Side-chain changes in a minibinder against an anti-anti-sigma factor

The target was an anti-anti-sigma factor from Chromatiaceae, with the sequence: MNTSRATASDPERLMLTGELTIYTVGETLAQLRAQLAEQPIRALDLSEVTELDGAGLQVLLWLCDTAQARGQPLRVVAHSTAVAEVLNLLQLNERLALTASPSGGTTS

The starting minibinder, which served as the first template, had the sequence: GLSKEEEEELKEFFQSNYKEALKAFKKIYEKLAGKKISKKEKKRLIEKIDKFMSKFMKDYEKYIDPEEVEEFREEMEELKKEVLND

Structure prediction before any mutation:
């Protein structure tokens, strides 16, 4: 099960939950496209993403690239351990403009 | 699940974007070749990356021209050899 929702305190912040994989990205992509048609996404919260594979990663890269092309760059503001492991393995933390601690540079 | 229309849209998405994913994978191996870490650590990382990428290619190959899949696989094998040979 995969859902996305804007938070009440920051409507341009979007949270993704559950698995972000080949089995779920079709629904996620449709939701993201619908959201982008209505409002920009400037902050992405991945803290409740339980699994990330290559298809899910491709959707994330597409989302960041789309936001940048619109002049409204997006930041990943939080991520789960599952996401962190993939981003660290593939060294994509800078590409996604993370503001949360990367796993290789632990802070408070 | 996915409707037939959602599956077709996903296929078009992957076909339009798979080259960026392949470029990202190539850059990872290139960065790894330049890292000042032990060969043992490089081998462990390559095994994890290869597992991730093999699952990725298995999921994608039905959406991509088989010739492009084969070319990518050959190119990645060459890069992997370069990293381990360094």
């Amino acid at each position: 099960m995969n859902t996305s929702r804007a938070t009440a305190s920051d409507p341009e912040r979007l949270m993704l939950t559950g698995e972000l994989t080949i089995y779920t990205v079709g629904e996620t992509l449709a939701q993201l496209r619908a959201q982008l048609a209505e409002q920009p996404i400037r902050a992405l919260d991945l803290s409740e993403v339980t699994e990330l594979d290559g298809a899910g990663l491709q959707v994330l890269l597409w989302l960041c690239d789309t936001a940048q092309a619109r002049g409204q760059p997006l930041r990943v503001v939080a991520h789960s351990t599952a996401v962190a492991e993939v981003l660290n393995l593939l060294q994509l933390n800078e590409r996604l403009a993370l503001t949360a601690s990367p796993s290789g540079g632990t802070t408070s | 699940g996915l409707s037939k229309e959602e599956e077709e849209e996903l296929k078009e998405f992957f076909q339009s974007n798979y080259k960026e994913a392949l470029k990202a994978f190539k850059k990872i191996y290139e960065k790894l070749a330049g890292k000042k870490i032990s060969k043992k650590e490089k081998k462990r990382l390559i095994e994890k990356i290869d597992k991730f990428m093999s699952k990725f290619m298995k999921d994608y190959e039905k959406y991509i021209d088989p010739e492009e899949v084969e070319e990518f696989r050959e190119e990645m094998e060459e890069l992997k050899k370069e990293v381990l040979n360094d």

Every structure and binding outcome described here was predicted by computation, and none was measured.

The first variant combined the binder mutations K48Y, I49V and F52E, and predicted binding was much weaker. In the template's second helix, K48 lay against target L89, I49 against L89 and L90, and F52 against D53, G54, V86 and L90. The variant could not be placed reliably on the target. Putting a carboxylate among nonpolar residues and beside an aspartate was a plausible cause, although the three mutations were not separated.

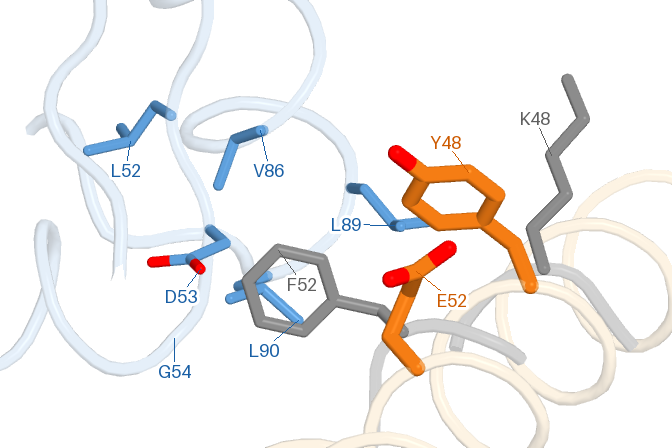
F52E and K48Y laid onto the template's pose near target D53, V86, L89 and L90, with old side chains in gray, new ones in orange and target residues in blue. Only one of the repeated predictions is pictured each time, with dashes for its possible hydrogen bonds; only those that persist from model to model count as bonds in the text.

The mutation A24V, in the first helix, had a strongly favorable effect on predicted binding. The alanine had made no steady contact, whereas the valine reached target L90 and L92, probably burying more of their nonpolar surface. Binder E20 also gained a salt bridge to target R95, while approaching the like-charged D65. Binder I28 met target Q91, and binder N17 lost its hold on target Q58. This variant became the template.

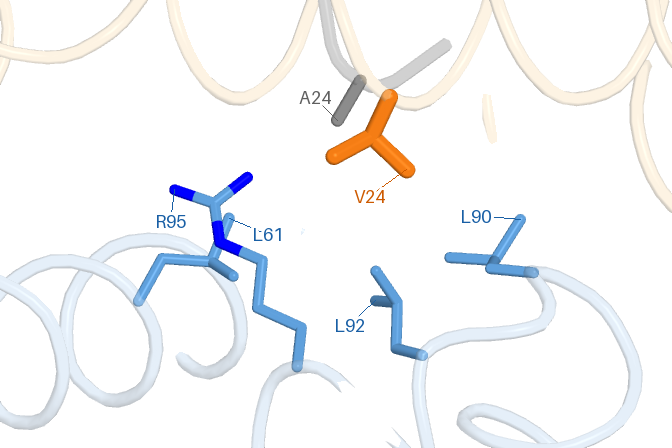
A24V beside target L61, L90, L92 and R95.

With F13L, F14Y and A21I, the binder was predicted to hold the target more loosely. L13 kept the phenylalanine's contacts with target Q58, V59 and W62 but lost L29. F14 had rested on target I22, V25, A55 and Q58, whereas Y14 only grazed Q58, perhaps because its hydroxyl suited this largely nonpolar patch poorly. I21 gained packing against target L57, Q58 and L61, but the combination was dropped.

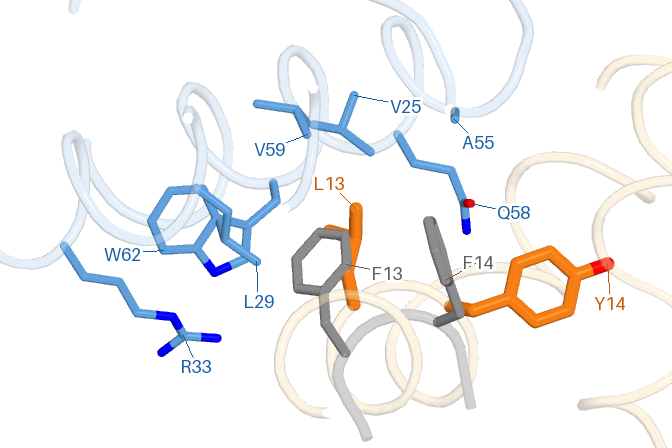
F13L and F14Y among target V25, L29, A55, Q58, V59 and W62.

The variant carrying V24F, K35R and F56M was likewise expected to bind less tightly than the template. F24 retained target L92 but lost L90, suggesting that a ring fitted there less well than valine. M56 kept target G54 but gave up Q58, and loop residue 35 scarcely reached target Q91 as either lysine or arginine. Either loss of packing could have contributed.

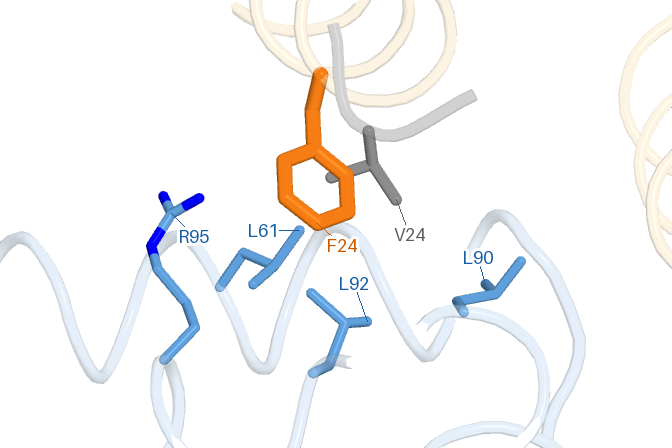
V24F with target L61, L90, L92 and R95.

F25I, when placed in the template, appeared unfavorable to modelled binding. Both side chains touched target L90 from the first helix, so the local contacts did not explain the result. Further away, binder Y60 lost contact with target I22 and A55, which may have reflected a shift in how the helices sat.

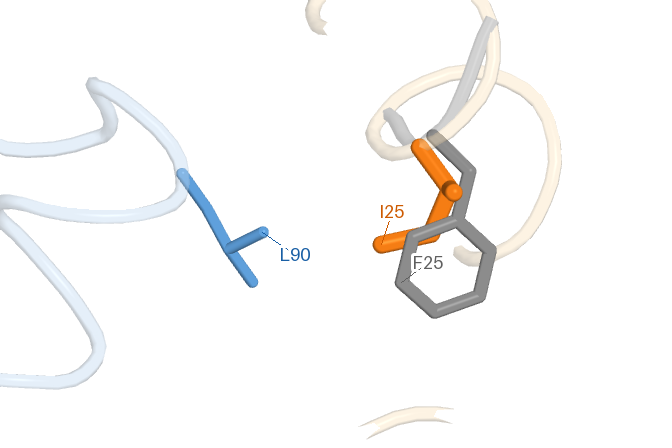
F25I next to target L90.

Predicted binding after I28Y was much weaker. The tyrosine lay against target L90 and Q91, as the isoleucine had, and the only contact lost was between binder L2 and target G26. This hardly accounted for so large an effect, although a long ring with a polar tip may have fitted poorly where a compact aliphatic group had been.

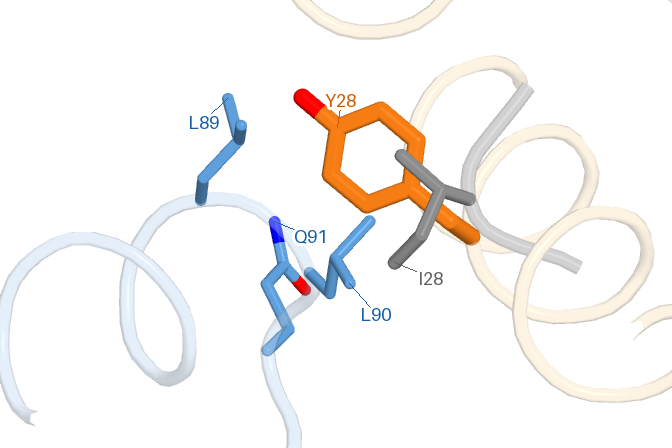
I28Y near target L89, L90 and Q91.

The computed effect of F13V was strongly unfavorable for binding. From the first helix, F13 had spanned target L29, Q58, V59 and W62, and with valine no dependable binding arrangement emerged. Since this mutation stood alone, it marked position 13 as a likely anchor, where valine was presumably too short to cover the hydrophobic surface.

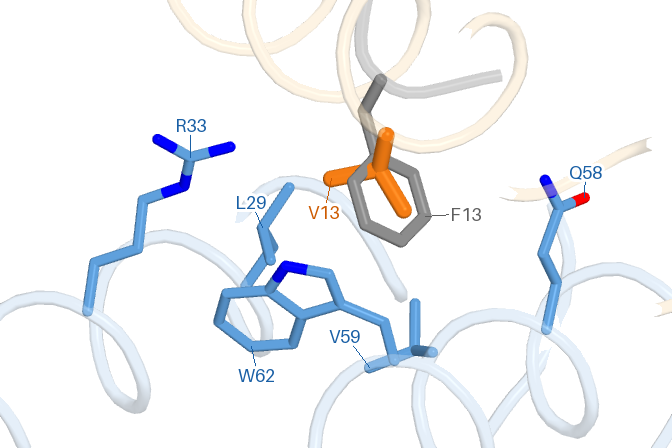
F13V among target L29, R33, Q58, V59 and W62.

With Y18V, the binder was modelled as gripping the target more loosely. Y18 had formed a backbone hydrogen bond to target Q58, which V18 only brushed. The neighboring binder N17 took up such a bond, while binder F56 lost its packing on Q58. Because valine offers the same backbone groups, the tyrosine ring may have mattered indirectly, by positioning this part of the binder.

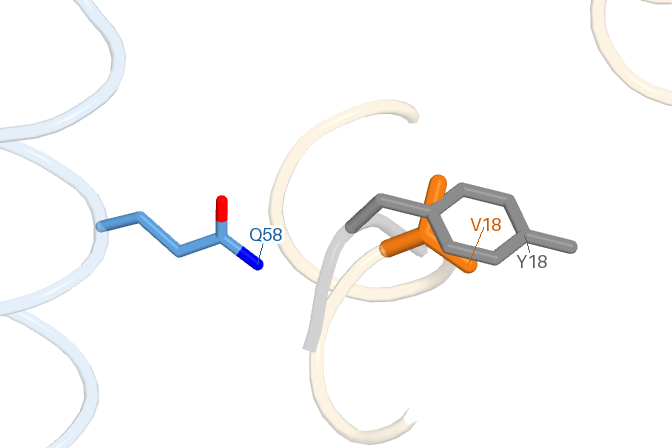
Y18V beside target Q58.

A variant with E9L, N17G and Y18K was also predicted to be a looser binder than the template. E9 had hardly reached target R33, and L9 found new packing on target L29 and A30. However, G17 and K18 made only glancing contact with target Q58, and the backbone hydrogen bond from position 18 disappeared. Both the missing tyrosine and glycine's low helix propensity could have outweighed the gain.

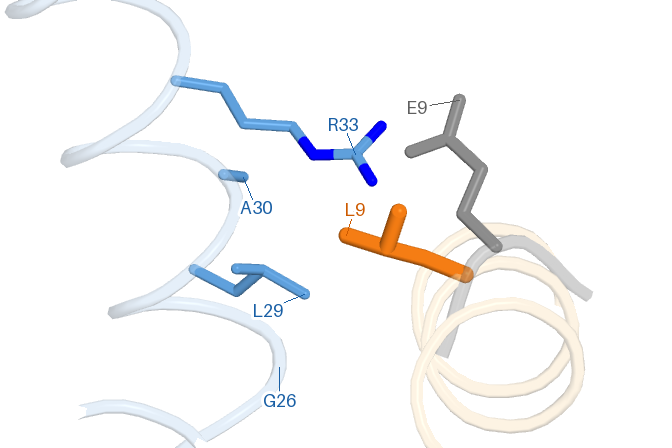
E9L near target G26, L29, A30 and R33.

On its own, F52T seemed unfavorable to binding in the prediction. The threonine touched only target L89, leaving the patch of D53, G54, V86 and L90 that the ring had covered. Binder F56 picked up target L57 and L90, while binder V24 lost L90. A small polar side chain apparently could not replace the broad aromatic face, even with this rearrangement.

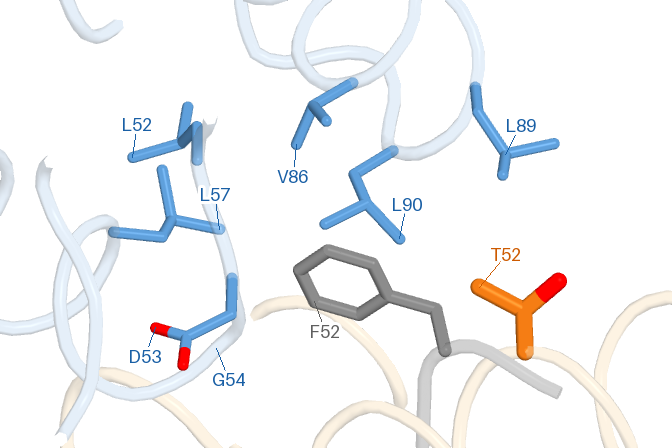
F52T with target D53, G54, L57, V86, L89 and L90.

Modelled binding after F13L, I28V and F56W was about the same, and the template was retained. L13 kept target L29 and W62 but lost Q58 and V59, while V28 preserved the contacts with target L90 and Q91. W56 still lay on target G54 and Q58 and added a hydrogen bond to Q58, which a phenylalanine ring cannot donate. That gain may have offset a loss at position 13.

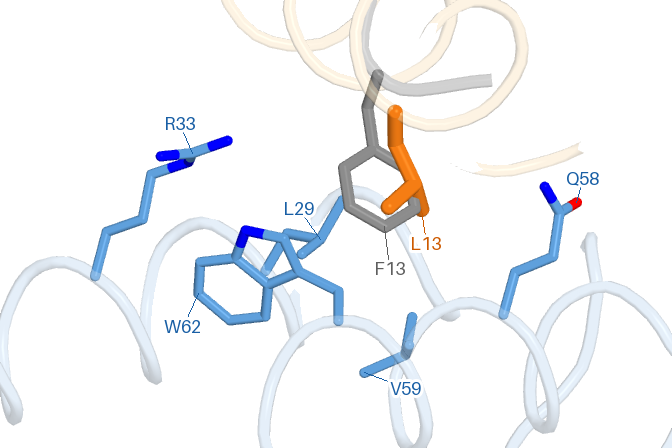
F13L among target L29, R33, Q58, V59 and W62.

Together, F13M, F14R and K35Y had a strongly unfavorable effect on predicted binding. The variant found no reliable position on the target, so its contacts could not be read. K35 had been marginal to the interface, whereas the two phenylalanines had covered a surface including target I22, V25, L29, V59 and W62. Removing both rings and bringing a charge to that surface was the likeliest explanation.

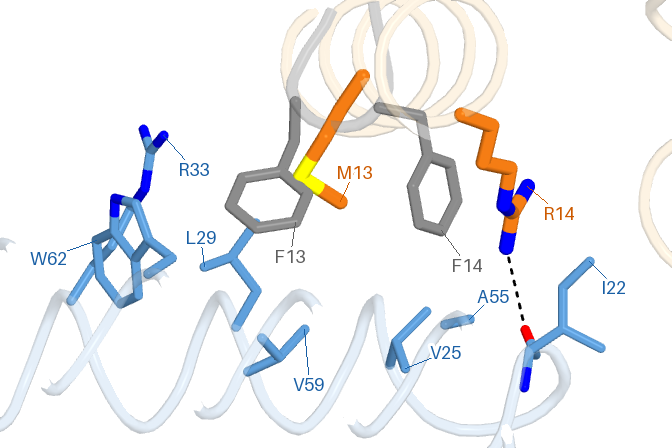
F13M and F14R near target I22, V25, L29, A55, V59 and W62.

With A21L, the binder was predicted to hold the target more tightly. The alanine had only skimmed target Q58, but the leucine extended from the first helix to target G54 and L57. Glycine leaves room at a helix surface, and the leucine probably filled it. Binder N17 also regained its packing and backbone hydrogen bond with target Q58, and binder D59 moved clear of the like-charged target D53. A21L joined A24V in the template.

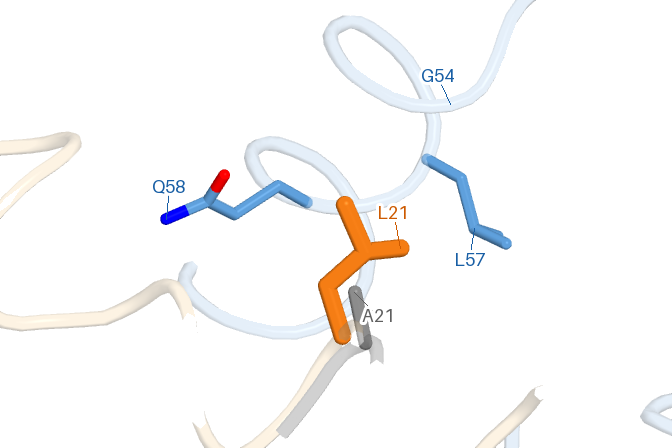
A21L beside target G54, L57 and Q58.

The variant combining N17R, I49V and Y60I was expected to be tighter than this new template. R17 kept the asparagine's interactions with target Q58 and, being longer and positive, also lay against W62 and formed a salt bridge with D65. V49 retained target L89 but not L90, and I60 gave up the tyrosine's contacts with target I22 and Q58, including a hydrogen bond. Elsewhere, binder K31 gained a hydrogen bond to target Q91, and binder K55 a salt bridge to target D53. No single mutation could be credited, and all three were carried forward.

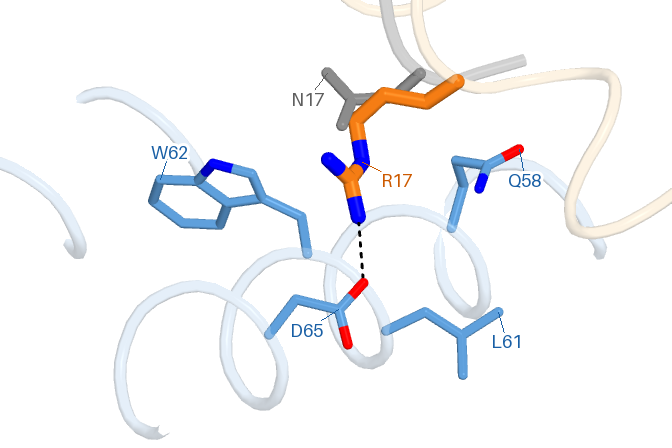
N17R with target Q58, L61, W62 and D65.

R17N, K31N and K43R, placed in that template, appeared inconsequential for computed binding. N17 kept the interactions with target Q58 but lost W62 and D65. N31 hydrogen-bonded to target Q91 as the lysine had, and position 43 made no lasting contact in either form. The result suggested that the arginine's salt bridge was dispensable, at least in this combination, and the template was left unchanged.

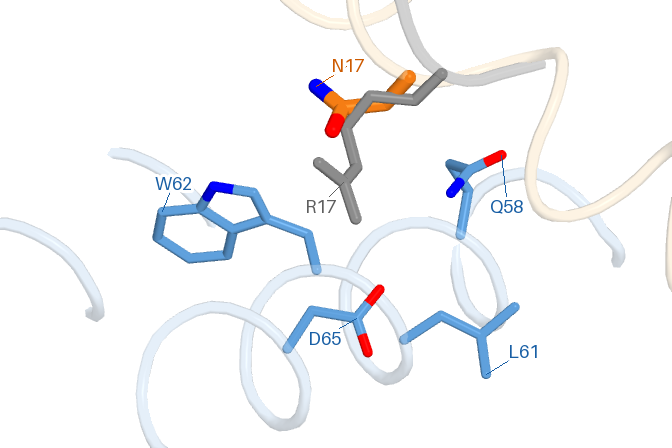
R17N with target Q58, L61, W62 and D65.

Predicted binding after L10I, E20D and D59E was weaker. I10 kept target V25 and added G26, but D20 remained near the like-charged target D65, and E59, still touching target I22, remained near D53. Exchanging one acid for another thus relieved neither repulsion. The salt bridge between binder K55 and target D53 was also lost, which may have contributed.

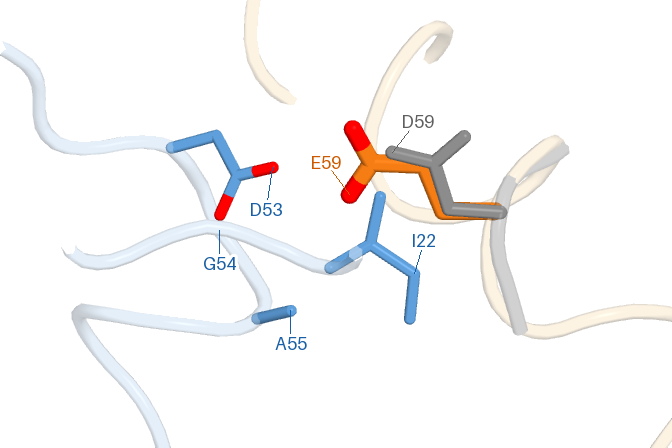
D59E near target I22, D53, G54 and A55.

The best design overall carried N17R, A21L, A24V, I49V and Y60I, and was predicted to bind far better than the starting minibinder, through a confidently modelled interface. Its sequence was: GLSKEEEEELKEFFQSRYKELLKVFKKIYEKLAGKKISKKEKKRLIEKVDKFMSKFMKDIEKYIDPEEVEEFREEMEELKKEVLND

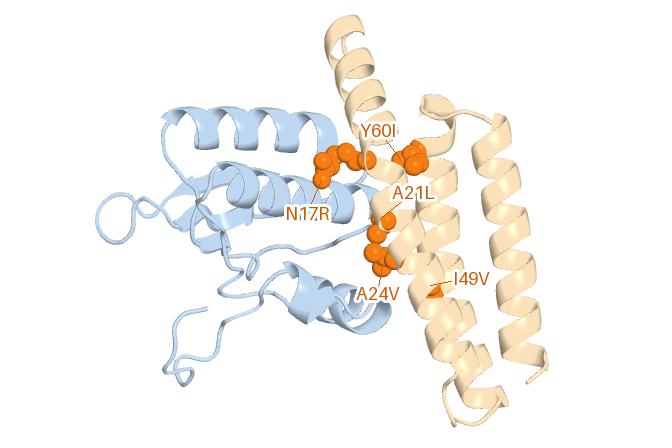
The final complex, with the target in pale blue, the binder in pale orange and the side chains that differ from the start as orange spheres.

Taken together, the predictions favored a largely hydrophobic interface carried by both helices. It rested on phenylalanines at binder position 13, against target L29, V59 and W62, at position 52, against target G54, V86 and L90, and probably at position 14, which was changed only in combinations. Aliphatic residues did better than alanine at two binder sites, with leucine at 21 reaching target G54 and L57 and valine at 24 reaching target L92. The predictions also favored keeping Y18, F25 and a compact aliphatic residue at 28. Polar contacts with target D53, Q58, D65 and Q91 accompanied this core, although their individual value was not established. The changes to avoid, by these predictions, were shrinking the aromatic anchors to small side chains, placing polar or charged groups on the surfaces they covered, and introducing a bulky ring at position 28 or, less certainly, at 24.